Side-chain swaps in a minibinder against a bacterial ketosteroid isomerase-like protein

Target, the ketosteroid isomerase-like protein: MTTNEQIIREVYAAAEGASLDPDRFASLFHDDGYFLDQASGMRWTGDEVRQPIQGTASAFPDMHRELLSFYSAGDVVIVELRLQGTHQGDLMTPNGVVPPSGERFDIPCCDVFHLRDGKVSSFHCYNEFPAWLSSIVSR

Starting minibinder: SKEESRIKDAKSFYFLAGLLGYIEKPDERGKEKVKEYVKEDPEEGKKYTENLKKYAKERIKKTKNPERKKKRERLLKNAKEVEKLVEEELKKQK

Structure prediction before any mutation:
Amino acid sequence: MTTNEQIIREVYAAAEGASLDPDRFASLFHDDGYFLDQASGMRWTGDEVRQPIQGTASAFPDMHRELLSFYSAGDVVIVELRLQGTHQGDLMTPNGVVPPSGERFDIPCCDVFHLRDGKVSSFHCYNEFPAWLSSIVSR
Amino acid sequence: SKEESRIKDAKSFYFLAGLLGYIEKPDERGKEKVKEYVKEDPEEGKKYTENLKKYAKERIKKTKNPERKKKRERLLKNAKEVEKLVEEELKKQK
């Protein structure tokens, strides 16, 4: 396991809903490092990265990342994972706020990280939350 | 169209998670981020804050658990603050 892989495992651990540590999560990014949700093109830079994990953990207090495979080459780490959780908090959707439904999710995700000097420069997240969200709001 | 709906859904999820995250724990950097989004799409910002306020007001009346009620009261309070940012941006763009 490379040093960069160890750092990325710490990134994921800080984002776990049951043990959420937004300050630790943000500290693992450069000031100009960013999280990019590829589905939306939305980007959070530096200290802003606290916001999406605070929001997802609010809606899904048990949010968990099941890490399947790590691929490393130089300063790049690629992770295949499952995003898992239960809708146990208030969830904002395009059509309104949905109270806790108890619906579970277990969706695929691929994350691409670039690191520099032991901190994240970029975190590109290729997730399938939009498909899951559509399935919830269309019911 | 289905493609247009998928594009809107994709843009919505993490933005709404980020907005909820800001509302849960407001800070100056988060405020500036919300302003950026509202500048890009103030009508969506207006829609989301109106939905959130309506939801919070209705659920506060029905919530028996004191801790959940307090959380929803904070949600309402902070949604009103975001609404002020939306209103300011809408005035600038007229």
């Amino acid at each position: 396991m490379t040093t960069n892989e160890q750092i990325i495992r710490e990134v994921y651990a800080a984002a776990e809903g049951a043990s959420l540590d937004p300050d630790r999560f943000a500290s693992l990014f450069h000031d100009d490092g960013y999280f990019l949700d590829q589905a939306s093109g939305m980007r959070w830079t530096g200290d802003e990265v606290r916001q999406p994990i605070q929001g997802t953990a609010s809606a899904f207090p048990d949010m968990h990342r099941e890490l399947l495979s790590f691929y490393s080459a130089g300063d790049v780490v690629i992770v295949e994972l499952r995003l898992q959780g239960t809708h146990q908090g208030d969830l904002m959707t395009p059509n309104g706020v949905v109270p806790p439904s108890g619906e579970r999710f277990d969706i695929p995700c691929c994350d691409v990280f670039h690191l520099r000097d032991g901190k994240v420069s970029s975190f590109h997240c290729y997730n399938e939350f939009p498909a899951w969200l559509s399935s919830i709001v269309s019911r | 169209s289905k493609e247009e709906s998928r594009i809107k859904d994709a843009k919505s999820f993490y933005f709404l998670a980020g907005l909820l995250g800001y509302i849960e724990k407001p800070d100056e950097r988060g405020k500036e981020k919300v302003k950026e989004y509202v500048k890009e799409d103030p009508e969506e910002g207006k829609k989301y804050t109106e939905n959130l306020k309506k939801y919070a007001k209705e659920r506060i009346k029905k919530t028996k658990n004191p801790e959940r009620k307090k959380k929803r009261e904070r949600l309402l309070k902070n949604a009103k603050e975001v609404e002020k940012l939306v209103e300011e941006e809408l005035k600038k763009q007229k």

Every structure here was predicted, and every binding outcome was computed from those predicted interfaces rather than measured.

1. With the starting binder as the template, the swaps R29->Y and L52->M made the modelled interaction much weaker. Binder R29, in helix 2, had formed a salt bridge with target E48, while L52, in helix 3, had rested against target M92 and V97. Tyrosine carries no positive charge and methionine is more flexible than leucine, but the variant could not be placed reliably, so the cause remained open.

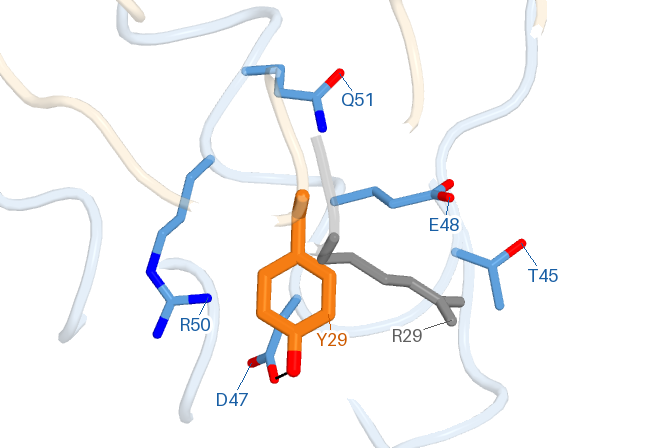
R29->Y, with the old side chain in gray, the new one in orange, and target residues including D47, E48 and Q51 in blue. The close-ups each come from a single predicted structure, whose polar contacts are dashed; the text follows the consensus of the predictions, so the two can differ.

2. A10->M, Y14->W and R29->S together strengthened the modelled interaction, and this variant became the template. In binder helix 1, M10 kept alanine's contacts with target A39 and P130. W14 retained tyrosine's partners, target F35, D37, W44, P52 and F129, reached T56 and N127, and added a hydrogen bond to D37. Binder S29 gave up the salt bridge but lay against target D47 and E48. The larger indole, with its NH donor, plausibly suited this aromatic pocket and its aspartate, although no swap was tested alone.

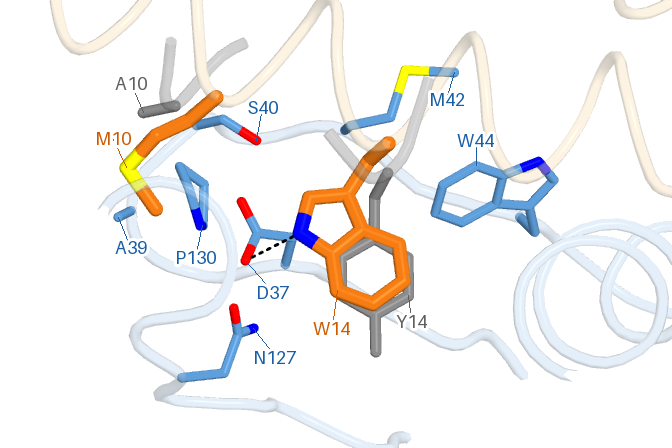
Y14->W and A10->M, with target D37, A39, W44, N127 and P130.

3. A variant carrying F13->N and L16->F had a far weaker modelled interaction. Binder F13 had leaned on target F129 and L133, whereas asparagine only grazed target S40, M42 and P94. F16 kept leucine's contacts with target M92, T93 and P94. The binder shifted, and its W14 lost the hydrogen bond to target D37. Either removing a hydrophobic ring or adding bulk one turn away may have displaced helix 1.

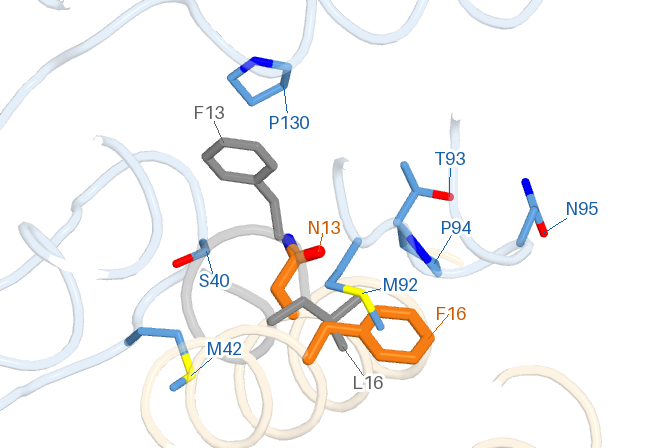
L16->F and F13->N, with target S40, M42, M92, T93 and P94.

4. After W14->Q and R59->F, the modelled interaction weakened sharply. Binder W14 had occupied the pocket around target F35, W44 and F129, while R59, in helix 3, had only brushed target P99. No dependable arrangement emerged for the variant. Glutamine can donate a hydrogen bond but lacks the broad face of an indole, making that swap the likelier cause.

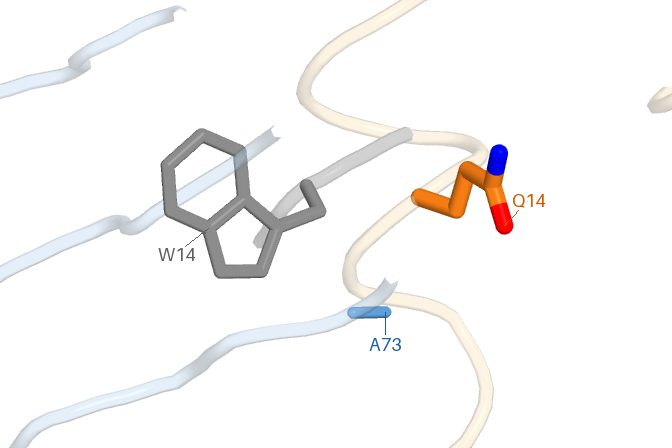
W14->Q near target A73, with the old binder overlaid on the new pose.

5. Combining Y22->A, K33->F and R59->W left the modelled interaction much weaker. Binder K33, in helix 2, had lain against target W44, hydrogen-bonded to the backbone of R43 and formed a salt bridge with E48. Binder Y22 and R59 had made only glancing contacts. Phenylalanine can supply neither of lysine's polar links, a possible explanation, though the new complex was too uncertain to inspect.

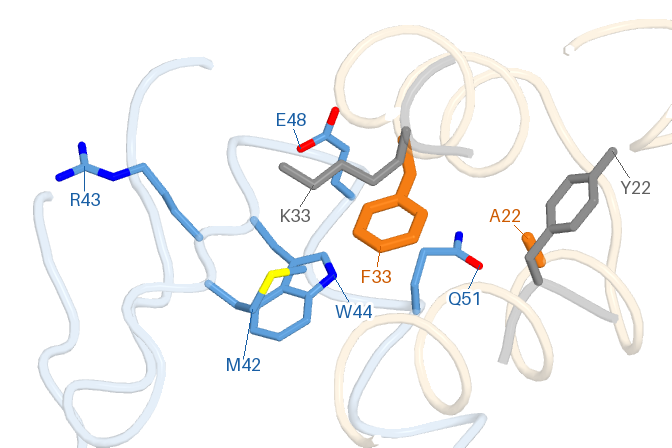
K33->F and Y22->A, with target R43, W44, E48 and Q51.

6. The pair L16->N and K71->R greatly weakened the modelled interaction. Binder N16 still met target M92 and T93 but lost P94, and binder K47 lost its hydrogen bond to that proline's backbone. In helix 4, K71 had skimmed target S58, while arginine found no stable partner. A polar amide was probably a poor substitute for leucine beside methionine and proline.

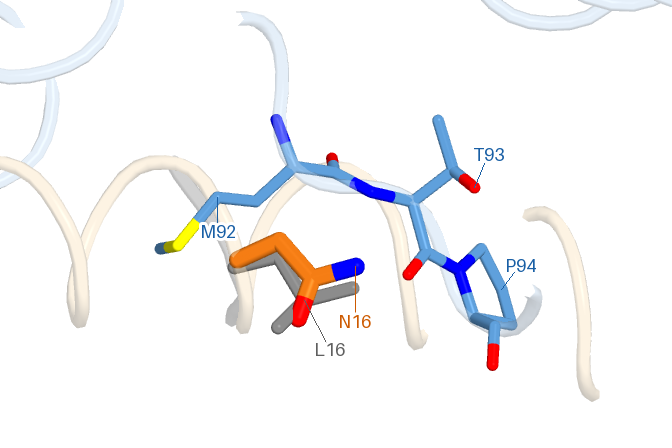
L16->N, with target M92, T93 and P94.

7. With D9->E and T49->V, the modelled interaction became stronger, and both swaps entered the template. Neither binder position had held a steady target contact. The longer E9, in helix 1, just reached target S134, and V49, in helix 3, still had no lasting partner. Binder L52 regained contact with target V97, but other contacts were lost, so the interface offered no clear explanation.

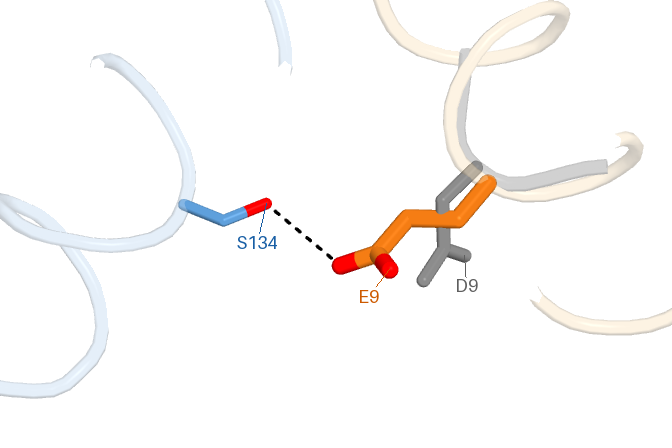
D9->E, with target S134.

8. G18->M, L20->E and S29->I produced a much weaker modelled interaction. Binder L20 had covered target G55, S58 and M92, whereas glutamate offered only a hydrogen bond to S58. Binder G18 had sat lightly by target W44, Q51 and P52, and methionine met M42 instead. I29 added target E48 to serine's contact with D47. Binder F13 and W14 both lost contacts, suggesting that the new charge or bulk had unsettled helix 1.

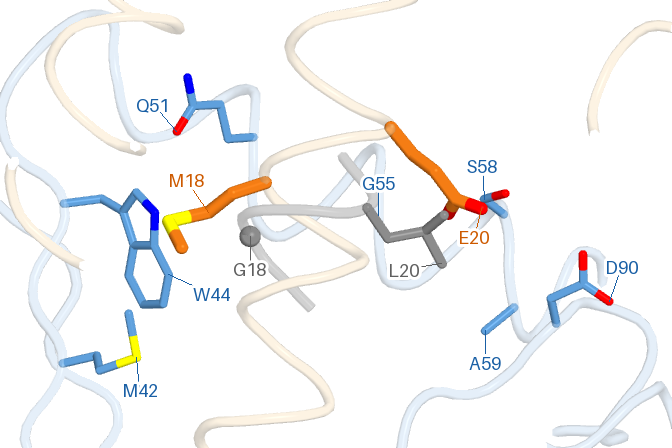
L20->E and G18->M, with target M42, W44, G55 and S58.

9. When A17->H was paired with K33->I, the modelled interaction grew far weaker. Binder A17 had lightly touched target Q51, P52, G55 and T56, and histidine made hydrogen bonds to the backbones of target G55 and M92. I33 stayed against target W44 and E48 but lacked lysine's salt bridge and hydrogen bond. Binder M10, F13 and W14 also lost contacts, so the new bonds may have come at the expense of the existing fit.

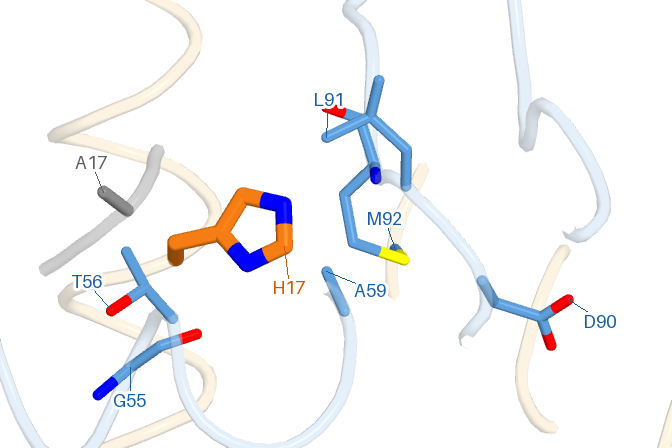
A17->H, with target G55, T56, L91 and M92.

10. E9->S and G18->Q weakened the modelled interaction by a wide margin. Both binder residues had made only faint contacts, and the variant had no trustworthy placement. As in variant 8, a long side chain had replaced glycine near target W44, Q51 and P52. Space there may be tight, though neither variant isolated that swap.

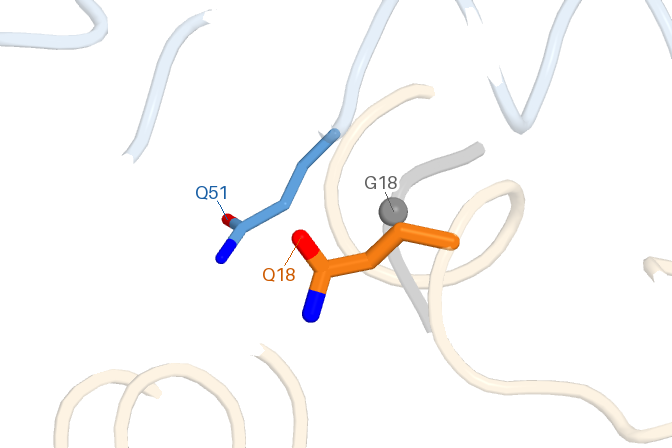
G18->Q near target Q51, with the old binder overlaid on the new pose.

11. The helix 3 swaps L52->A and R59->N gave a stronger modelled interaction and were carried into the template. Binder A52 only grazed target M92 and V97, where leucine had made fuller contact, and N59 dropped arginine's slight touch on target P99. Meanwhile, binder R72 settled against target D90. Smaller side chains may have let neighbouring residues sit better, but the contacts at the swapped positions did not explain the gain.

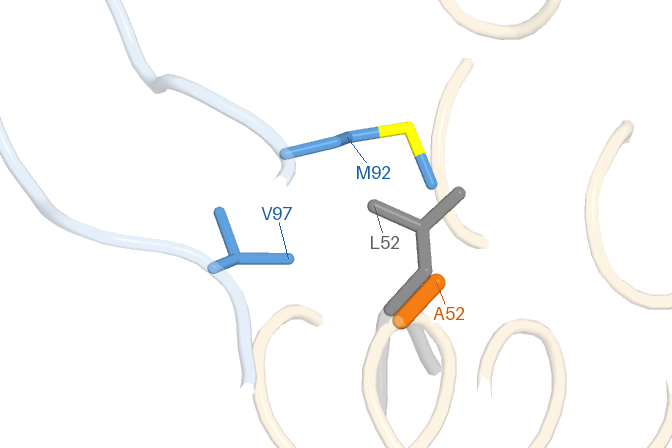
L52->A, with target M92 and V97.

12. Introducing L20->F and L75->R made the modelled interaction far weaker. Binder L20 had fitted against target G55, S58 and M92, and L75, in helix 4, had just reached the same methionine. The prediction gave no reliable complex. A rigid ring may have been too bulky at position 20, or arginine may have brought charge into a nonpolar spot.

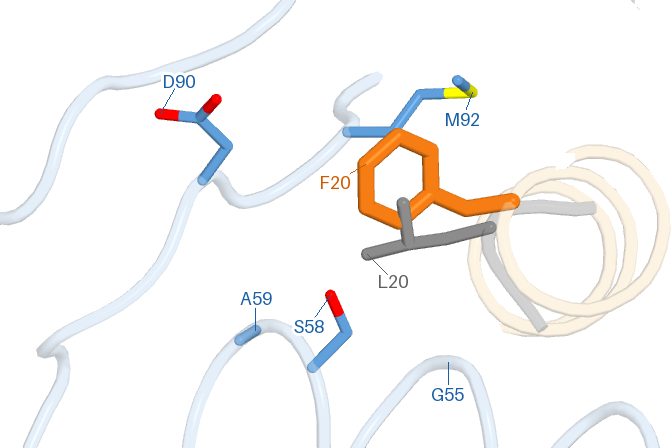
L20->F, with target G55, S58 and M92.

13. For K25->E with R72->Y, the result was a much weaker modelled interaction. Binder K25, in a loop, had formed a salt bridge with target D23, as had R72, in helix 4, with target D90. One swap reversed a positive charge and the other removed one. Lost attraction to the aspartates was a reasonable inference, although the variant's position on the target was unresolved.

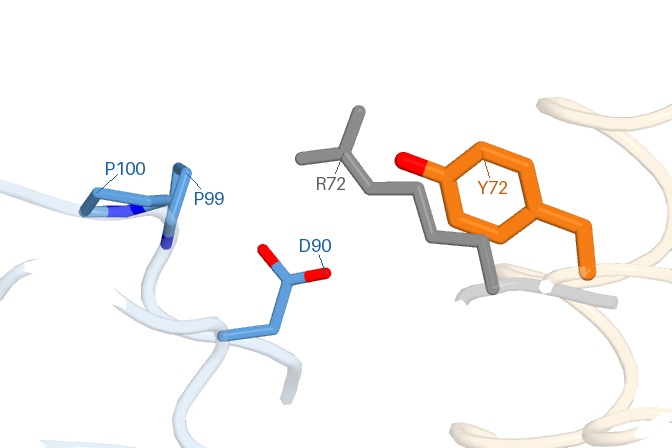
R72->Y, with target D90, P99 and P100.

14. In helix 1, F15->I and I23->W substantially weakened the modelled interaction. Binder I15 kept phenylalanine's contact with target M42, while position 23 traded a faint touch on target M92 for one on Q51. Those local changes explained little. Binder W14, however, lost target F35 and F129, suggesting that the effect had spread to the aromatic pocket.

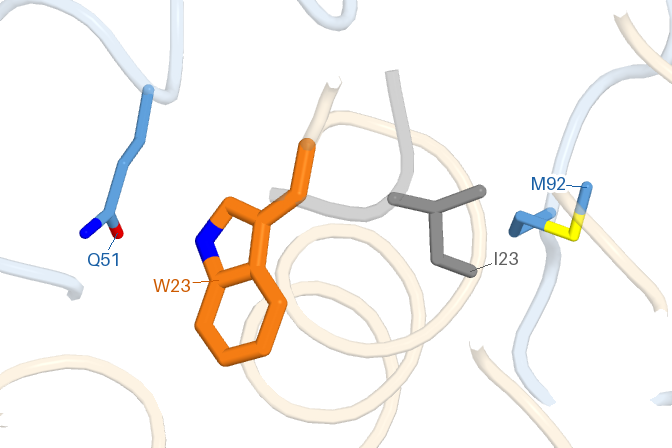
I23->W, with target Q51 and M92.

15. Following I7->A and K47->M, the modelled interaction was far weaker. Binder position 7, in helix 1, remained at the fringe of target A39 and S40. K47, in helix 3, had donated a hydrogen bond to the backbone of target P94, which methionine merely brushed. Binder F13 also lost that proline while gaining target T56. The lysine may have helped hold the binder against this target loop.

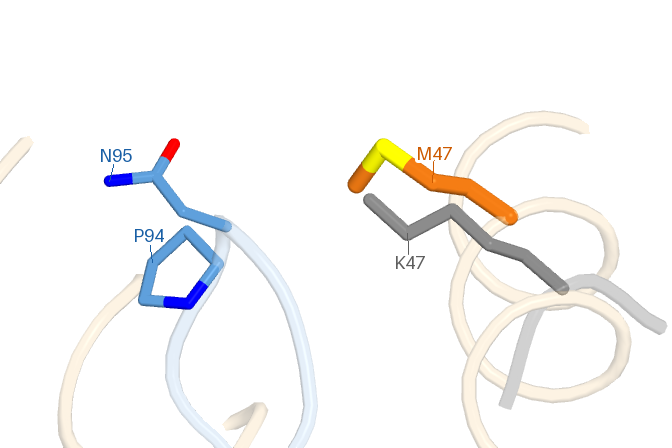
K47->M, with target P94 and N95.

16. A17->S together with Y55->H led to a much weaker modelled interaction. In binder helix 3, H55 preserved tyrosine's hydrogen bond to target D90 and its contact with V97, but no longer reached P99. Binder S17 met target G55 more fully than alanine had, and M10 and F13 changed partners. The smaller ring may have covered too little nonpolar surface, or serine may have disturbed helix 1.

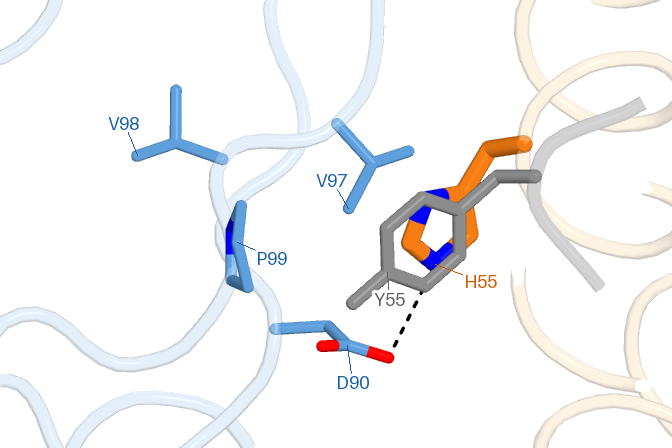
Y55->H, with target D90, V97 and P99.

17. The combination of M10->Y, L19->F and Y22->Q weakened the modelled interaction greatly. Binder Y10 kept methionine's partners, spread onto target S40, F129 and L133, and hydrogen-bonded to target D37. However, F19 lost leucine's contact with target M92, and binder W14 lost target F35. Position 22 stayed marginal. Tyrosine may have crowded the tryptophan, and its extra contacts were no guide to the overall result.

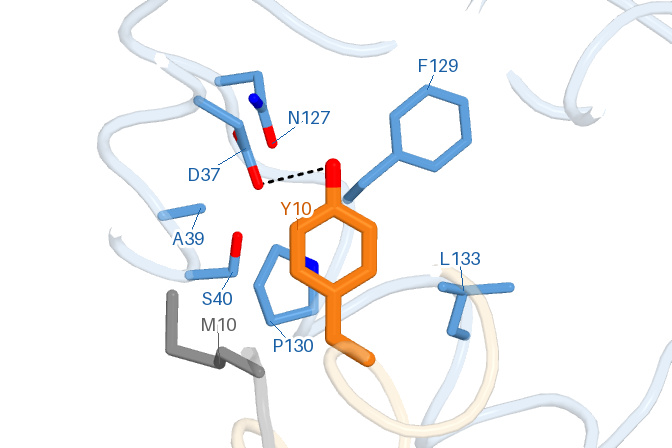
M10->Y, with target D37, A39, F129, P130 and L133.

18. With F13->V and K71->R, the modelled interaction became much weaker. Binder F13 had spanned target T93, P94, P130, L133 and S134, while the shorter valine reached only L133. Binder K71 had hydrogen-bonded to both the backbone and side chain of target S58, which arginine hardly touched. Either loss could have mattered, since both positions had also been changed in earlier, much weaker variants.

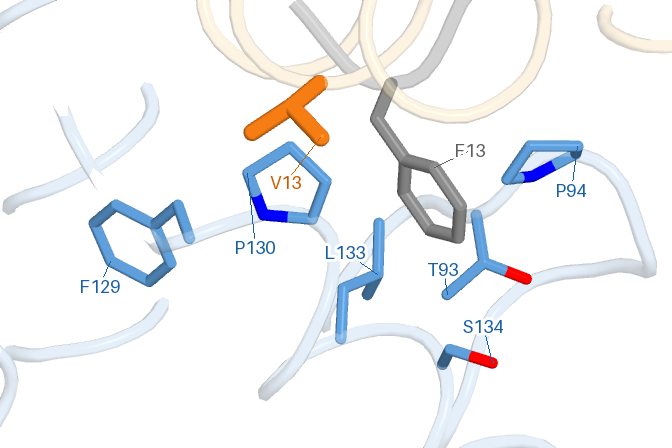
F13->V, with target T93, P94, P130, L133 and S134.

The best design overall was variant 11, whose modelled interaction was far stronger than that of the starting binder and whose interface was predicted with confidence. It carried D9->E, A10->M, Y14->W, R29->S, T49->V, L52->A and R59->N.

Final minibinder: SKEESRIKEMKSFWFLAGLLGYIEKPDESGKEKVKEYVKEDPEEGKKYVENAKKYAKENIKKTKNPERKKKRERLLKNAKEVEKLVEEELKKQK

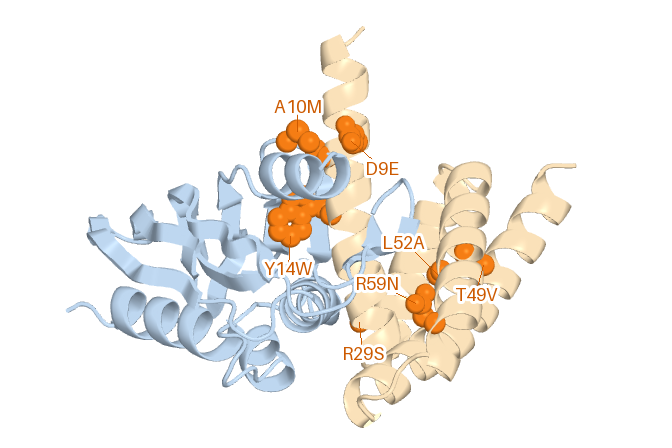
The whole final complex, with the target in pale blue, the binder in pale orange and the side chains that differ from the start as orange spheres.

Against this target, the predictions favored a hydrophobic face on binder helix 1. At its centre, W14 filled the pocket of target F35, W44, P52 and F129 and hydrogen-bonded to D37, while the ring of binder F13 bridged target P94 and L133. Binder M10 and F15 covered target A39, P130 and M42, and leucines at 16, 19 and 20 gathered around target M92.

Around that face, the favored design placed positive side chains opposite acids: binder K25, K33 and R72 met target D23, E48 and D90, respectively. Binder K47 and K71 donated hydrogen bonds to the target's P94 backbone and S58, and binder Y55 combined a hydrogen bond to target D90 with packing against V97 and P99.

The predictions disfavored variants that shrank the aromatics at binder positions 13 or 14, made 16 or 20 polar, put a ring in place of the helix 1 leucines, enlarged A17 or G18, or replaced the surrounding salt-bridge and hydrogen-bond partners. Because the swaps always came in groups, each of these preferences remained an inference.